The target is a YCII-related domain-containing protein from Smittium mucronatum.

Target sequence: MDQRKFLAYVQDFTDEDCVNRRLSARGQHITNNSVLKNEGKSLIMGGALTDKNETMRGSALVYYAKDRVEVLELMEKDIYVKARVWNMATAAVFDITNEFSLAN

Starting nanobody, numbered sequentially like the target: QVQLVESGGGLVQAGDSLRLSCAASGRTDDIFYVGWFRQAPGKERERVASITLILGITDYADSVKGRFTISRDNAKRTLYLQMNTLKPEDTAVYYCAAREAGGRLYWGQGTQVTVSS

In silico complex, binder last:
């Protein structure tokens, strides 16, 4: 009933072909997550995490959910899991509490 | 607080099968199995197989695809690794891993698997 905000972090697989799998699945990833954000109201934001050489290494997402288990369920349904982009063994979920808001 | 104990390792011949088990005990709220890892002498620990918490989606290192199968029994709180068609290259200490959703990773003590030719 009461939903909270969660930060989710996940690393991509480290094989050299993973970036190609990520790029190939990116269109569907964005489309599906736009539905979660706009219709499902479960996603606040998401983006790629890059290393110091600007190579994509993972993702960070902020979800509305009841608990950390629901966050992991939302993540497991993402096309990046089926496409072998996200290494879910690395996933971490943190509650966000005492947030502050900035205008604009 | 959480203890992971692996069992089922041993000395076997190439082509043999083994089944590894991992049991978790202690405070297991918010603890979920990550998968199996292994470390051969002089090498870094590597992922062998993983399984997702809710949907049970599995993933395998290329070197073990088709030969190894990860599974779990939630009622027994046990994670398994079925290893078929073993090769000398599979010789390693095998570790079970589990994680809190907030990021703390727990490792078992490991079980030795040795495959002779």
């Amino acid at each position: 009933m009461d939903q909270r905000k969660f930060l989710a972090y996940v690393q991509d697989f480290t094989d050299e072909d993973c970036v190609n799998r990520r790029l190939s699945a990116r269109g569907q990833h964005i489309t599906n997550n736009s539905v979660l954000k706009n219709e499902g109201k479960s996603l606040i934001m998401g983006g790629a995490l890059t290393d110091k050489n600007e190579t994509m290494r993972g993702s960070a997402l902020v979800y509305y959910a009841k608990d950390r288990v629901e966050v992991l369920e939302l993540m497991e349904k993402d096309i990046y899991v089926k496409a072998r982009v996200w290494n879910m063994a690395t996933a971490a979920v943190f509650d966000i509490t005492n947030e502050f808001s900035l205008a604009n | 607080q959480v203890q992971l104990v692996e069992s089922g390792g041993g000395l076997v011949q190439a082509g043999d099968s083994l089944r590894l088990s991992c049991a978790a005990s202690g405070r297991t709220d918010d603890i979920f199995y990550v998968g199996w890892f292994r470390q051969a002498p002089g090498k870094e620990r590597e992922r062998v197989a993983s399984i997702t918490l809710i949907l049970g989606i599995t993933d395998y290192a290329d070197s073990v695809k088709g030969r190894f199968t990860i599974s779990r029994d939630n009622a027994k709180r046990t994670l398994y690794l079925q290893m078929n068609t073993l090769k000398p290259e599979d010789t390693a200490v095998y570790y079970c891993a589990a994680r809190e959703a907030g990021g703390r990773l727990y490792w078992g003590q490991g079980t030795q698997v040795t495959v002779s030719s």

Every structure here was computed, and every verdict of better or worse rests on a prediction, with no affinity measured.

## Mutant 1: Ile57Pro + Gly103Ile

Ile57Pro + Gly103Ile was predicted to bind far worse than the starting design, which remained the incumbent. The binder's Ile57, in CDR2, had rested against target Val81, while Gly103 in CDR3 only grazed target Ala92. The mutant could not be placed reliably. Both swaps restrict the backbone, so either might have distorted its loop.

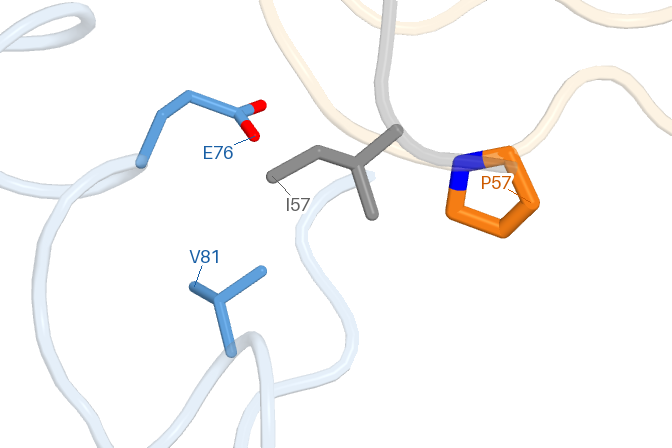
Ile57Pro near target Glu76 and Val81, with the old side chain gray, the new one orange and target residues blue, as in all close-ups. Each close-up shows one of several predicted models, with close polar atoms joined by dashes; the text follows the consensus of the predictions, so the two can differ.

## Mutant 2: Ala101Leu + Gly102Arg

The CDR3 pair Ala101Leu + Gly102Arg was predicted to strengthen binding and became the incumbent. Ala101 had lain against target Arg68 and made a backbone hydrogen bond with target Val93; leucine traded these for contact with target Val69. Gly102 had skimmed target Val93 and Phe94, whereas arginine put a positive charge near Arg68.

Elsewhere, binder Ile54 gained target Leu72, binder Asp59 left target Phe13, and binder Arg99 lost its hydrogen bond to the backbone of target Thr90. Added hydrophobic contact may have outweighed the losses and the repulsion, though neither swap was tested alone.

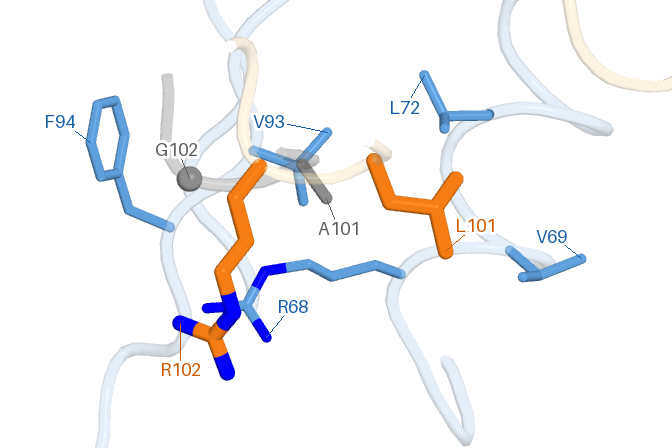
Ala101Leu + Gly102Arg with target Arg68, Val69, Leu72, Val93 and Phe94.

## Mutant 3: Thr52Ser + Arg99Thr

With Thr52Ser + Arg99Thr, the nanobody was predicted to bind worse. In CDR2, serine kept Thr52's hydrogen bond to target Glu76 but lost its close fit against Glu76 and Met88. In CDR3, Arg99 had hydrogen-bonded to the backbone of target Ala89 and Ala91, and threonine engaged only Ala89.

The whole binder shifted, bringing its Phe32 onto target Leu72 and its Tyr33 onto Met88 and Ala89. Binder residues 53 and 54 lost their backbone hydrogen bonds to Glu76, a plausible source of the penalty.

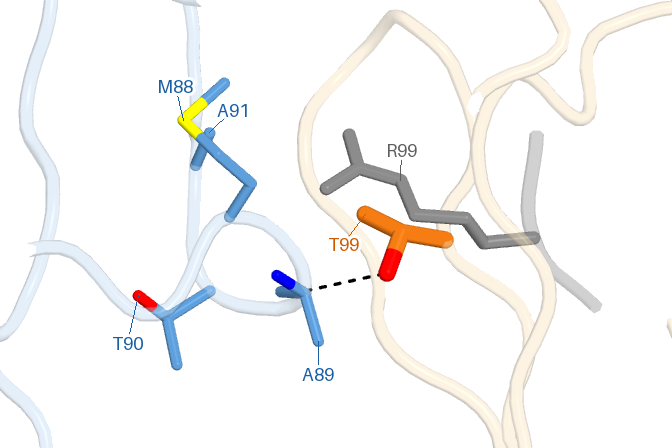
Arg99Thr beside target Met88, Ala89, Thr90 and Ala91.

## Mutant 4: Gly56Phe

Gly56Phe alone was predicted to weaken binding sharply. This CDR2 glycine had made only glancing contact with target Glu76, and the mutant gave no dependable complex. The loop may need a backbone conformation that comes easily only to glycine.

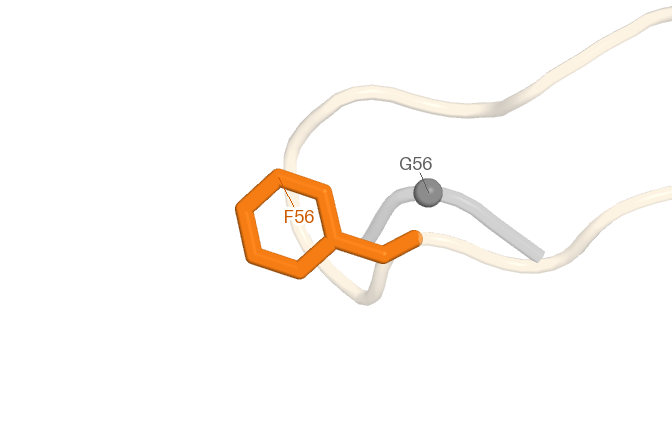
Gly56Phe, with no target residue near enough to be drawn.

## Mutant 5: Leu53Asn + Arg99His

Leu53Asn + Arg99His was predicted to bind much worse than the incumbent. Asn53 in CDR2 preserved the backbone hydrogen bond to target Glu76, but His99 merely brushed target Met88, Ala89 and Ala91, without arginine's hydrogen bonds. Binder Leu101 gained contact with target Leu72 and a backbone bond with Val93. A polar residue at 53 may suit this greasy neighborhood poorly, but the contacts did not settle which swap was responsible.

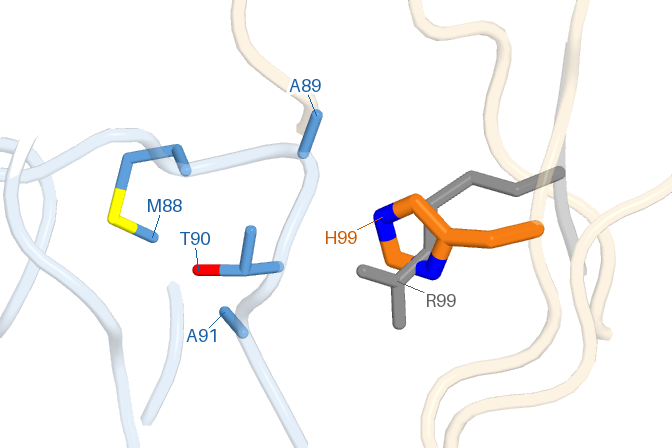
Arg99His beside target Met88, Ala89, Thr90 and Ala91.

## Mutant 6: Leu53Phe + Arg102Ile

Leu53Phe + Arg102Ile was predicted to bind better, and both swaps were carried forward. Phe53 retained the backbone bond to target Glu76 and added contact with target Leu72 and Ala89, a nonpolar surface well suited to an aromatic ring. Ile102 removed the like charge near target Arg68 and settled against target Phe94, while binder Leu101 reached Leu72. Either swap, or both, could account for the gain.

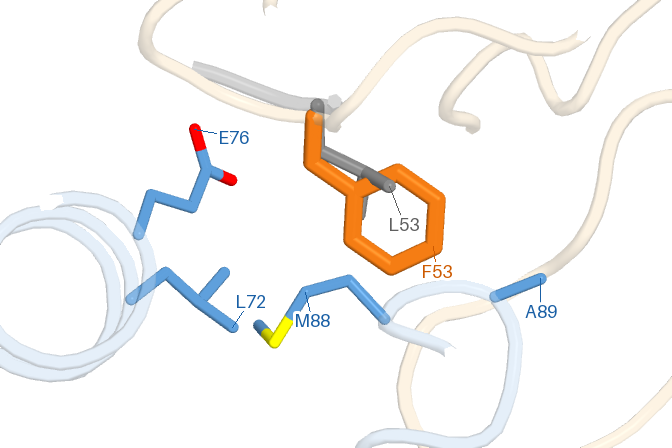
Leu53Phe among target Leu72, Glu76, Met88 and Ala89.

## Mutant 7: Thr52Ser + Leu55Gly

For Thr52Ser + Leu55Gly, the prediction was far weaker binding. In the incumbent, binder Thr52 touched target Glu76 and Met88, and Leu55 lay across Glu73, Glu76 and Lys77 of the target helix. Both also hydrogen-bonded to Glu76. No trustworthy arrangement emerged for the mutant, perhaps because trimming both side chains took too much nonpolar surface from CDR2.

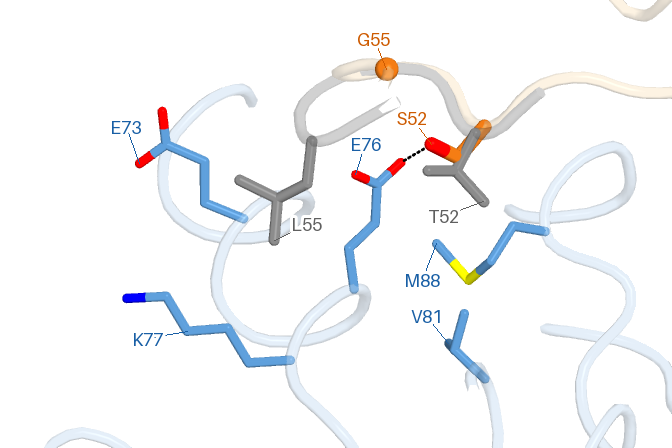
Thr52Ser + Leu55Gly with target Glu73, Glu76, Lys77, Val81 and Met88.

## Mutant 8: Gly56Arg + Ile57Glu

Gly56Arg + Ile57Glu was predicted to weaken binding greatly. Binder Gly56 had sat at the edge of target Glu76 and Ile57 against target Val81, and the mutant's position was left unresolved. Losing the glycine could suffice, as it had with Gly56Phe, and a carboxylate is also a poor partner for valine.

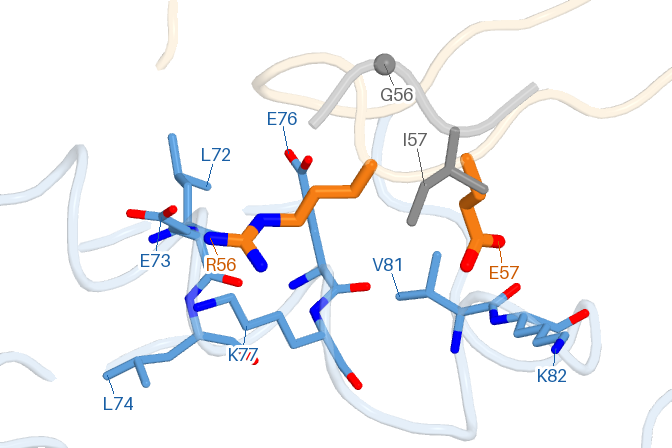
Gly56Arg + Ile57Glu laid onto the earlier design's pose, near target Glu76, Lys77, Val81 and Lys82.

## Mutant 9: Thr52Ser

On its own, Thr52Ser was predicted to bind worse. Serine still touched and hydrogen-bonded to target Glu76, but no longer reached Met88. Binder Leu55 also lost target Glu73, while Phe32 gained target Leu72. Since the hydroxyl's bond survived, threonine's methyl group seemed to matter, probably by filling space beside the methionine.

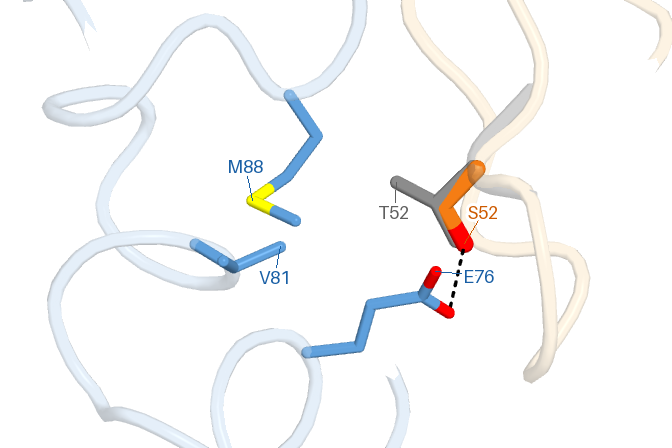
Thr52Ser with target Glu76, Val81 and Met88.

## Mutant 10: Ile54Val

Ile54Val was predicted to leave binding essentially unchanged, so the incumbent kept its isoleucine. In this CDR2 position, valine covered the same target residues, Val69, Leu72, Glu73 and Glu76, and held the backbone bond to Glu76. The smaller branched hydrophobe apparently sufficed.

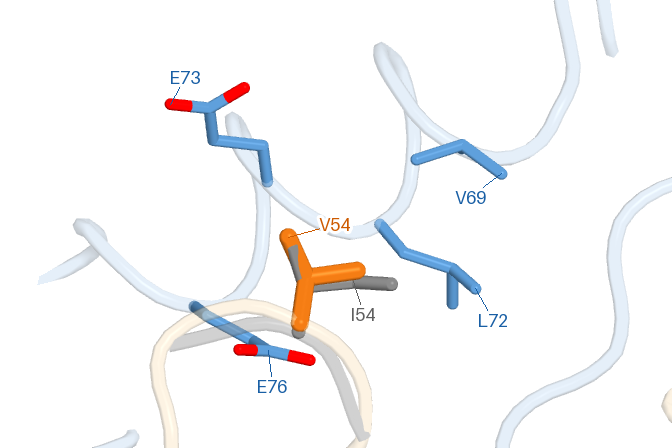
Ile54Val against target Val69, Leu72, Glu73 and Glu76.

## Mutant 11: Ile54Arg + Arg99Tyr

Far poorer binding was predicted for Ile54Arg + Arg99Tyr. The swaps replaced the binder's hydrophobe over target Val69 and Leu72 with a charge, and put a bulky ring where arginine had bonded to the backbone of target Ala89 and Ala91. Without a credible model of the complex, their effects could not be separated.

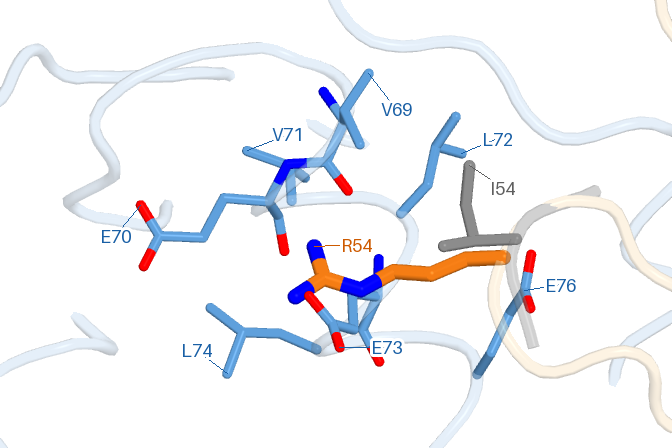
Ile54Arg laid onto the earlier design's pose, beside target residues including Val69, Leu72, Glu73 and Glu76.

## Mutant 12: Leu101Lys

Leu101Lys was predicted to weaken binding. The CDR3 leucine had touched both Arg68 and Leu72 on the target, whereas lysine kept only Arg68. Binder Phe32 picked up contact with Leu72, but this evidently did not compensate. The site seemed to prefer a hydrophobe to a positive charge beside the target's arginine.

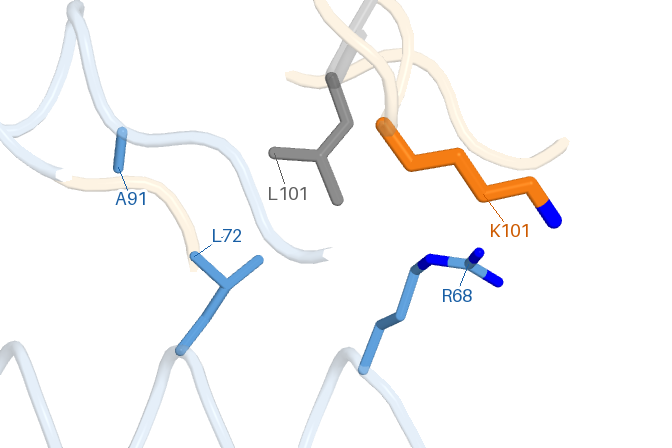
Leu101Lys near target Arg68, Leu72 and Ala91.

## Mutant 13: Ile54Arg + Ile57His

Ile54Arg + Ile57His was predicted to bind far worse. Binder Arg54 kept isoleucine's contacts and added a salt bridge with target Glu73, while His57 stayed against target Val81 and hydrogen-bonded to the backbone of Glu76. Binder Leu55 lost Glu73, but Phe32 gained target Leu72 and Leu101 gained target Val93.

These contacts did not explain so large a drop. Possibly the new polar bonds failed to repay the cost of stripping water from the groups that made them.

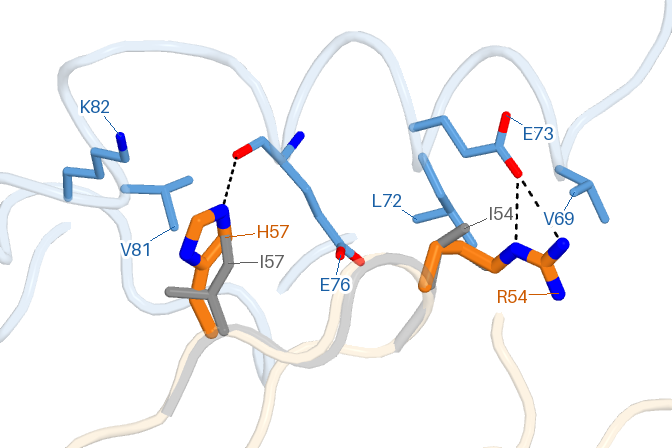
Ile54Arg + Ile57His with target Val69, Leu72, Glu73, Glu76, Val81 and Lys82.

## Mutant 14: Asp59Glu + Arg99Gln

Together, Asp59Glu + Arg99Gln were predicted to weaken binding severely. Asp59 in CDR2 had formed a salt bridge with target Arg84, and binder Arg99 had bonded to the target backbone at Ala89 and Ala91. The mutant found no convincing position. Glutamate keeps the charge but lengthens its reach, which might have spoiled the bridge, although the glutamine could equally have been responsible.

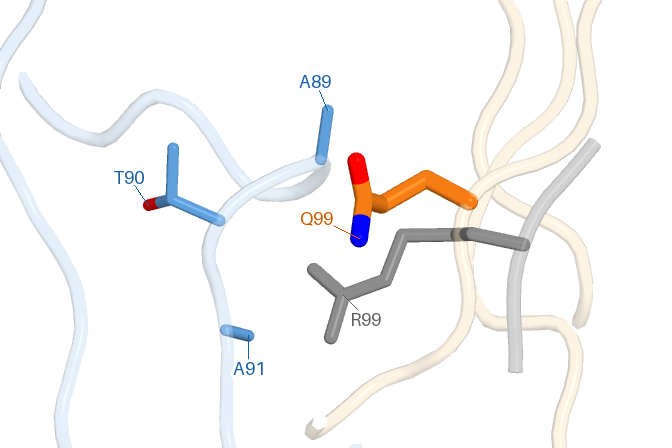
Arg99Gln laid onto the earlier design's pose, near target Ala89, Thr90 and Ala91.

## Mutant 15: Arg99Thr

The single swap Arg99Thr was predicted to bind better and became the new incumbent. Threonine gave up arginine's hydrogen bonds and only grazed target Ala91. The gains lay elsewhere: the backbone of binder Glu100 bonded to target Arg68, Leu101 made a backbone bond with target Val93, and Phe32 met target Leu72. Meanwhile, binder Phe53, Leu55 and Ile57 eased off target Ala89, Glu73 and Val81, respectively.

A compact residue at 99 may have let CDR3 seat more snugly. In hindsight, Ser52 was the likelier liability in mutant 3, although that background differed.

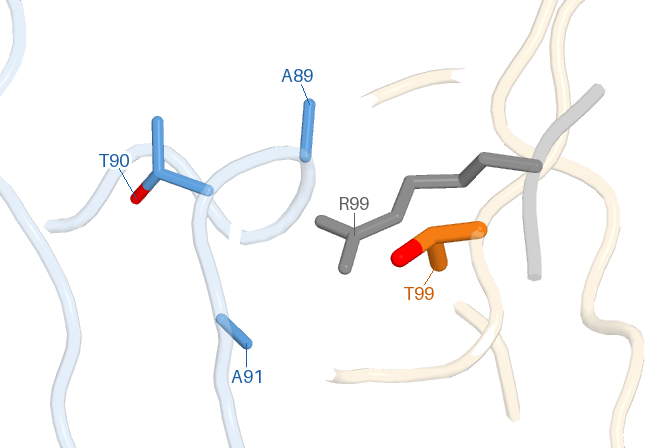
Arg99Thr beside target Ala89, Thr90 and Ala91.

## Mutant 16: Phe53Asp + Ile102Leu

Phe53Asp + Ile102Leu was predicted to bind much worse, and its placement was uncertain. Binder Phe53 had nestled against target Leu72 and Met88, whereas Ile102 now only skimmed target Ala91, Ala92 and Phe94. Aspartate was the stronger suspect, since it brought a negative charge to a nonpolar patch beside target Glu76, but it was not tested alone.

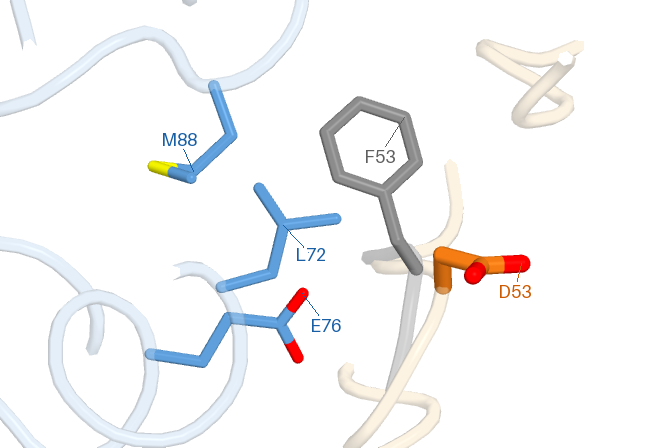
Phe53Asp laid onto the earlier design's pose, with target Leu72, Glu76 and Met88.

## Mutant 17: Phe53Leu + Leu55Gly

A steep loss of binding was predicted for Phe53Leu + Leu55Gly, which yielded no reliable complex. The binder lost the ring against target Leu72 and Met88, along with the side chain covering target Glu76 and Lys77. Earlier incumbents had bound in the models with leucine at 53, so glycine at 55 looked the more damaging change.

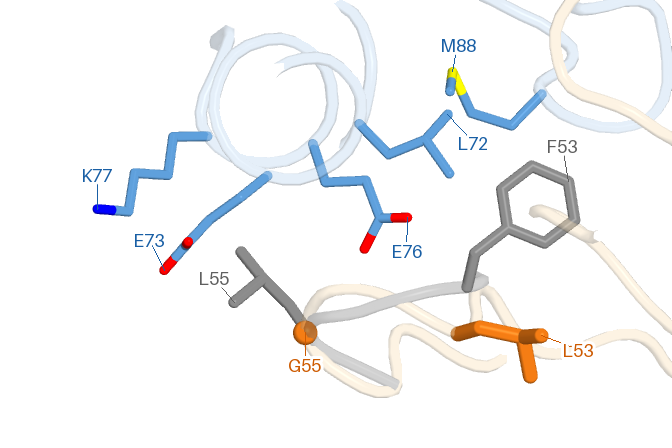
Phe53Leu + Leu55Gly laid onto the earlier design's pose, with target Leu72, Glu73, Glu76, Lys77 and Met88.

## Mutant 18: Leu55Ala

Leu55Ala by itself was predicted to bind far worse, with no well-defined docking. Alanine could in principle keep the binder's backbone bond to target Glu76, so the likely loss was leucine's contact with the aliphatic stems of Glu76 and Lys77. Charged residues can offer useful hydrophobic surface, and this reading also fit both Leu55Gly mutants.

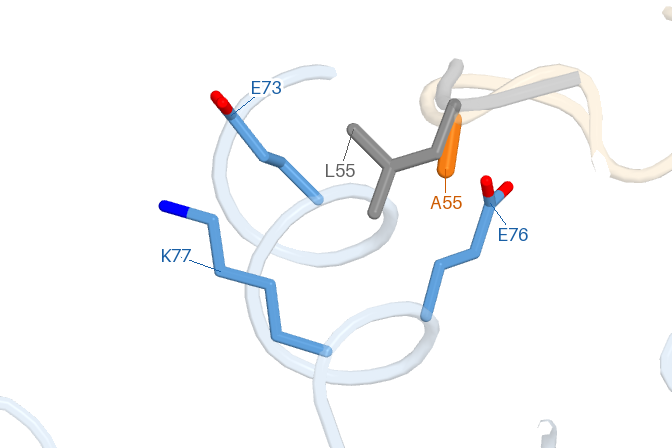
Leu55Ala laid onto the earlier design's pose, near target Glu73, Glu76 and Lys77.

## Mutant 19: Phe32His + Ile57Arg

Phe32His + Ile57Arg was predicted to weaken binding markedly. Phe32 in CDR1 had leaned on target Leu72, and binder Ile57 lay lightly against target Glu76 and Val81. Both swaps put polar groups by nonpolar surface, but the modelled complex was too uncertain to show which mattered.

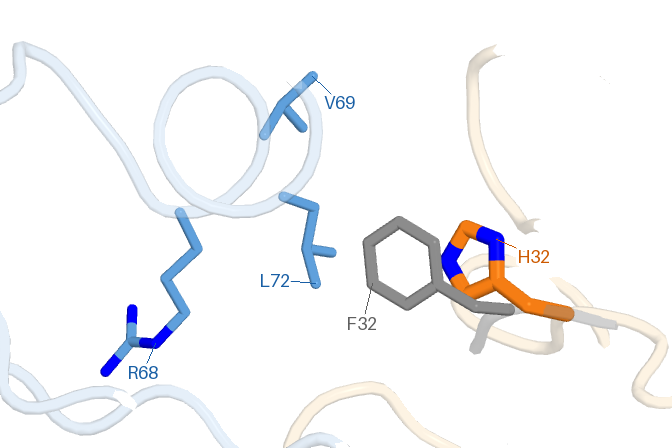
Phe32His near target Arg68, Val69 and Leu72.

## What this target wants

The best design was mutant 15, which carried Leu53Phe, Arg99Thr, Ala101Leu and Gly102Ile relative to the start. It was predicted to bind far better than the starting nanobody, through a confidently modelled interface.

Final sequence: QVQLVESGGGLVQAGDSLRLSCAASGRTDDIFYVGWFRQAPGKERERVASITFILGITDYADSVKGRFTISRDNAKRTLYLQMNTLKPEDTAVYYCAATELIGRLYWGQGTQVTVSS

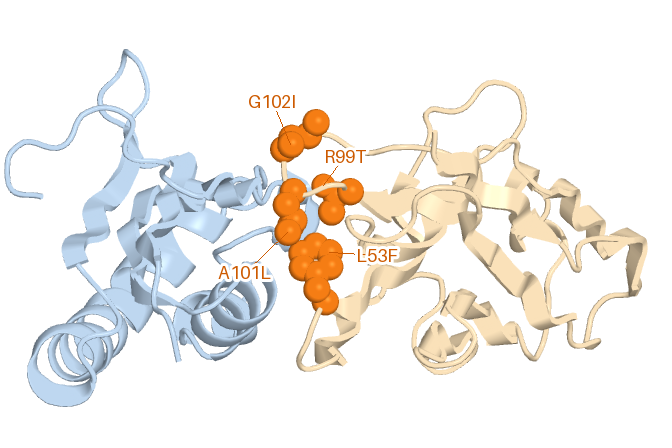
The whole final complex, with the target pale blue, the binder pale orange and side chains that differ from the start as orange spheres.

The predictions favored a CDR2 that grips target Glu76 through the hydroxyl of Thr52 and the backbone of residues 53 to 55, surrounded by nonpolar side chains. That meant threonine over serine at 52, phenylalanine at 53 against target Leu72 and Met88, isoleucine or valine at 54, and leucine at 55, with Gly56 retained. Binder Phe32 and Leu101 also converged on Leu72, and Leu101 made a backbone bond with target Val93.

In CDR3, the models favored threonine over arginine at 99 and leucine over lysine at 101, while isoleucine at 102 was supported only as part of a pair. Binder Asp30 and Asp59 formed salt bridges with target Arg68 and Arg84, respectively, though neither was probed alone.

The predictions argued against shrinking Leu55, replacing Gly56 or putting a positive charge at 101. Polar or charged residues at binder positions 32, 53, 54 and 57 also fared badly, although always alongside another swap, and even when the model showed a new salt bridge.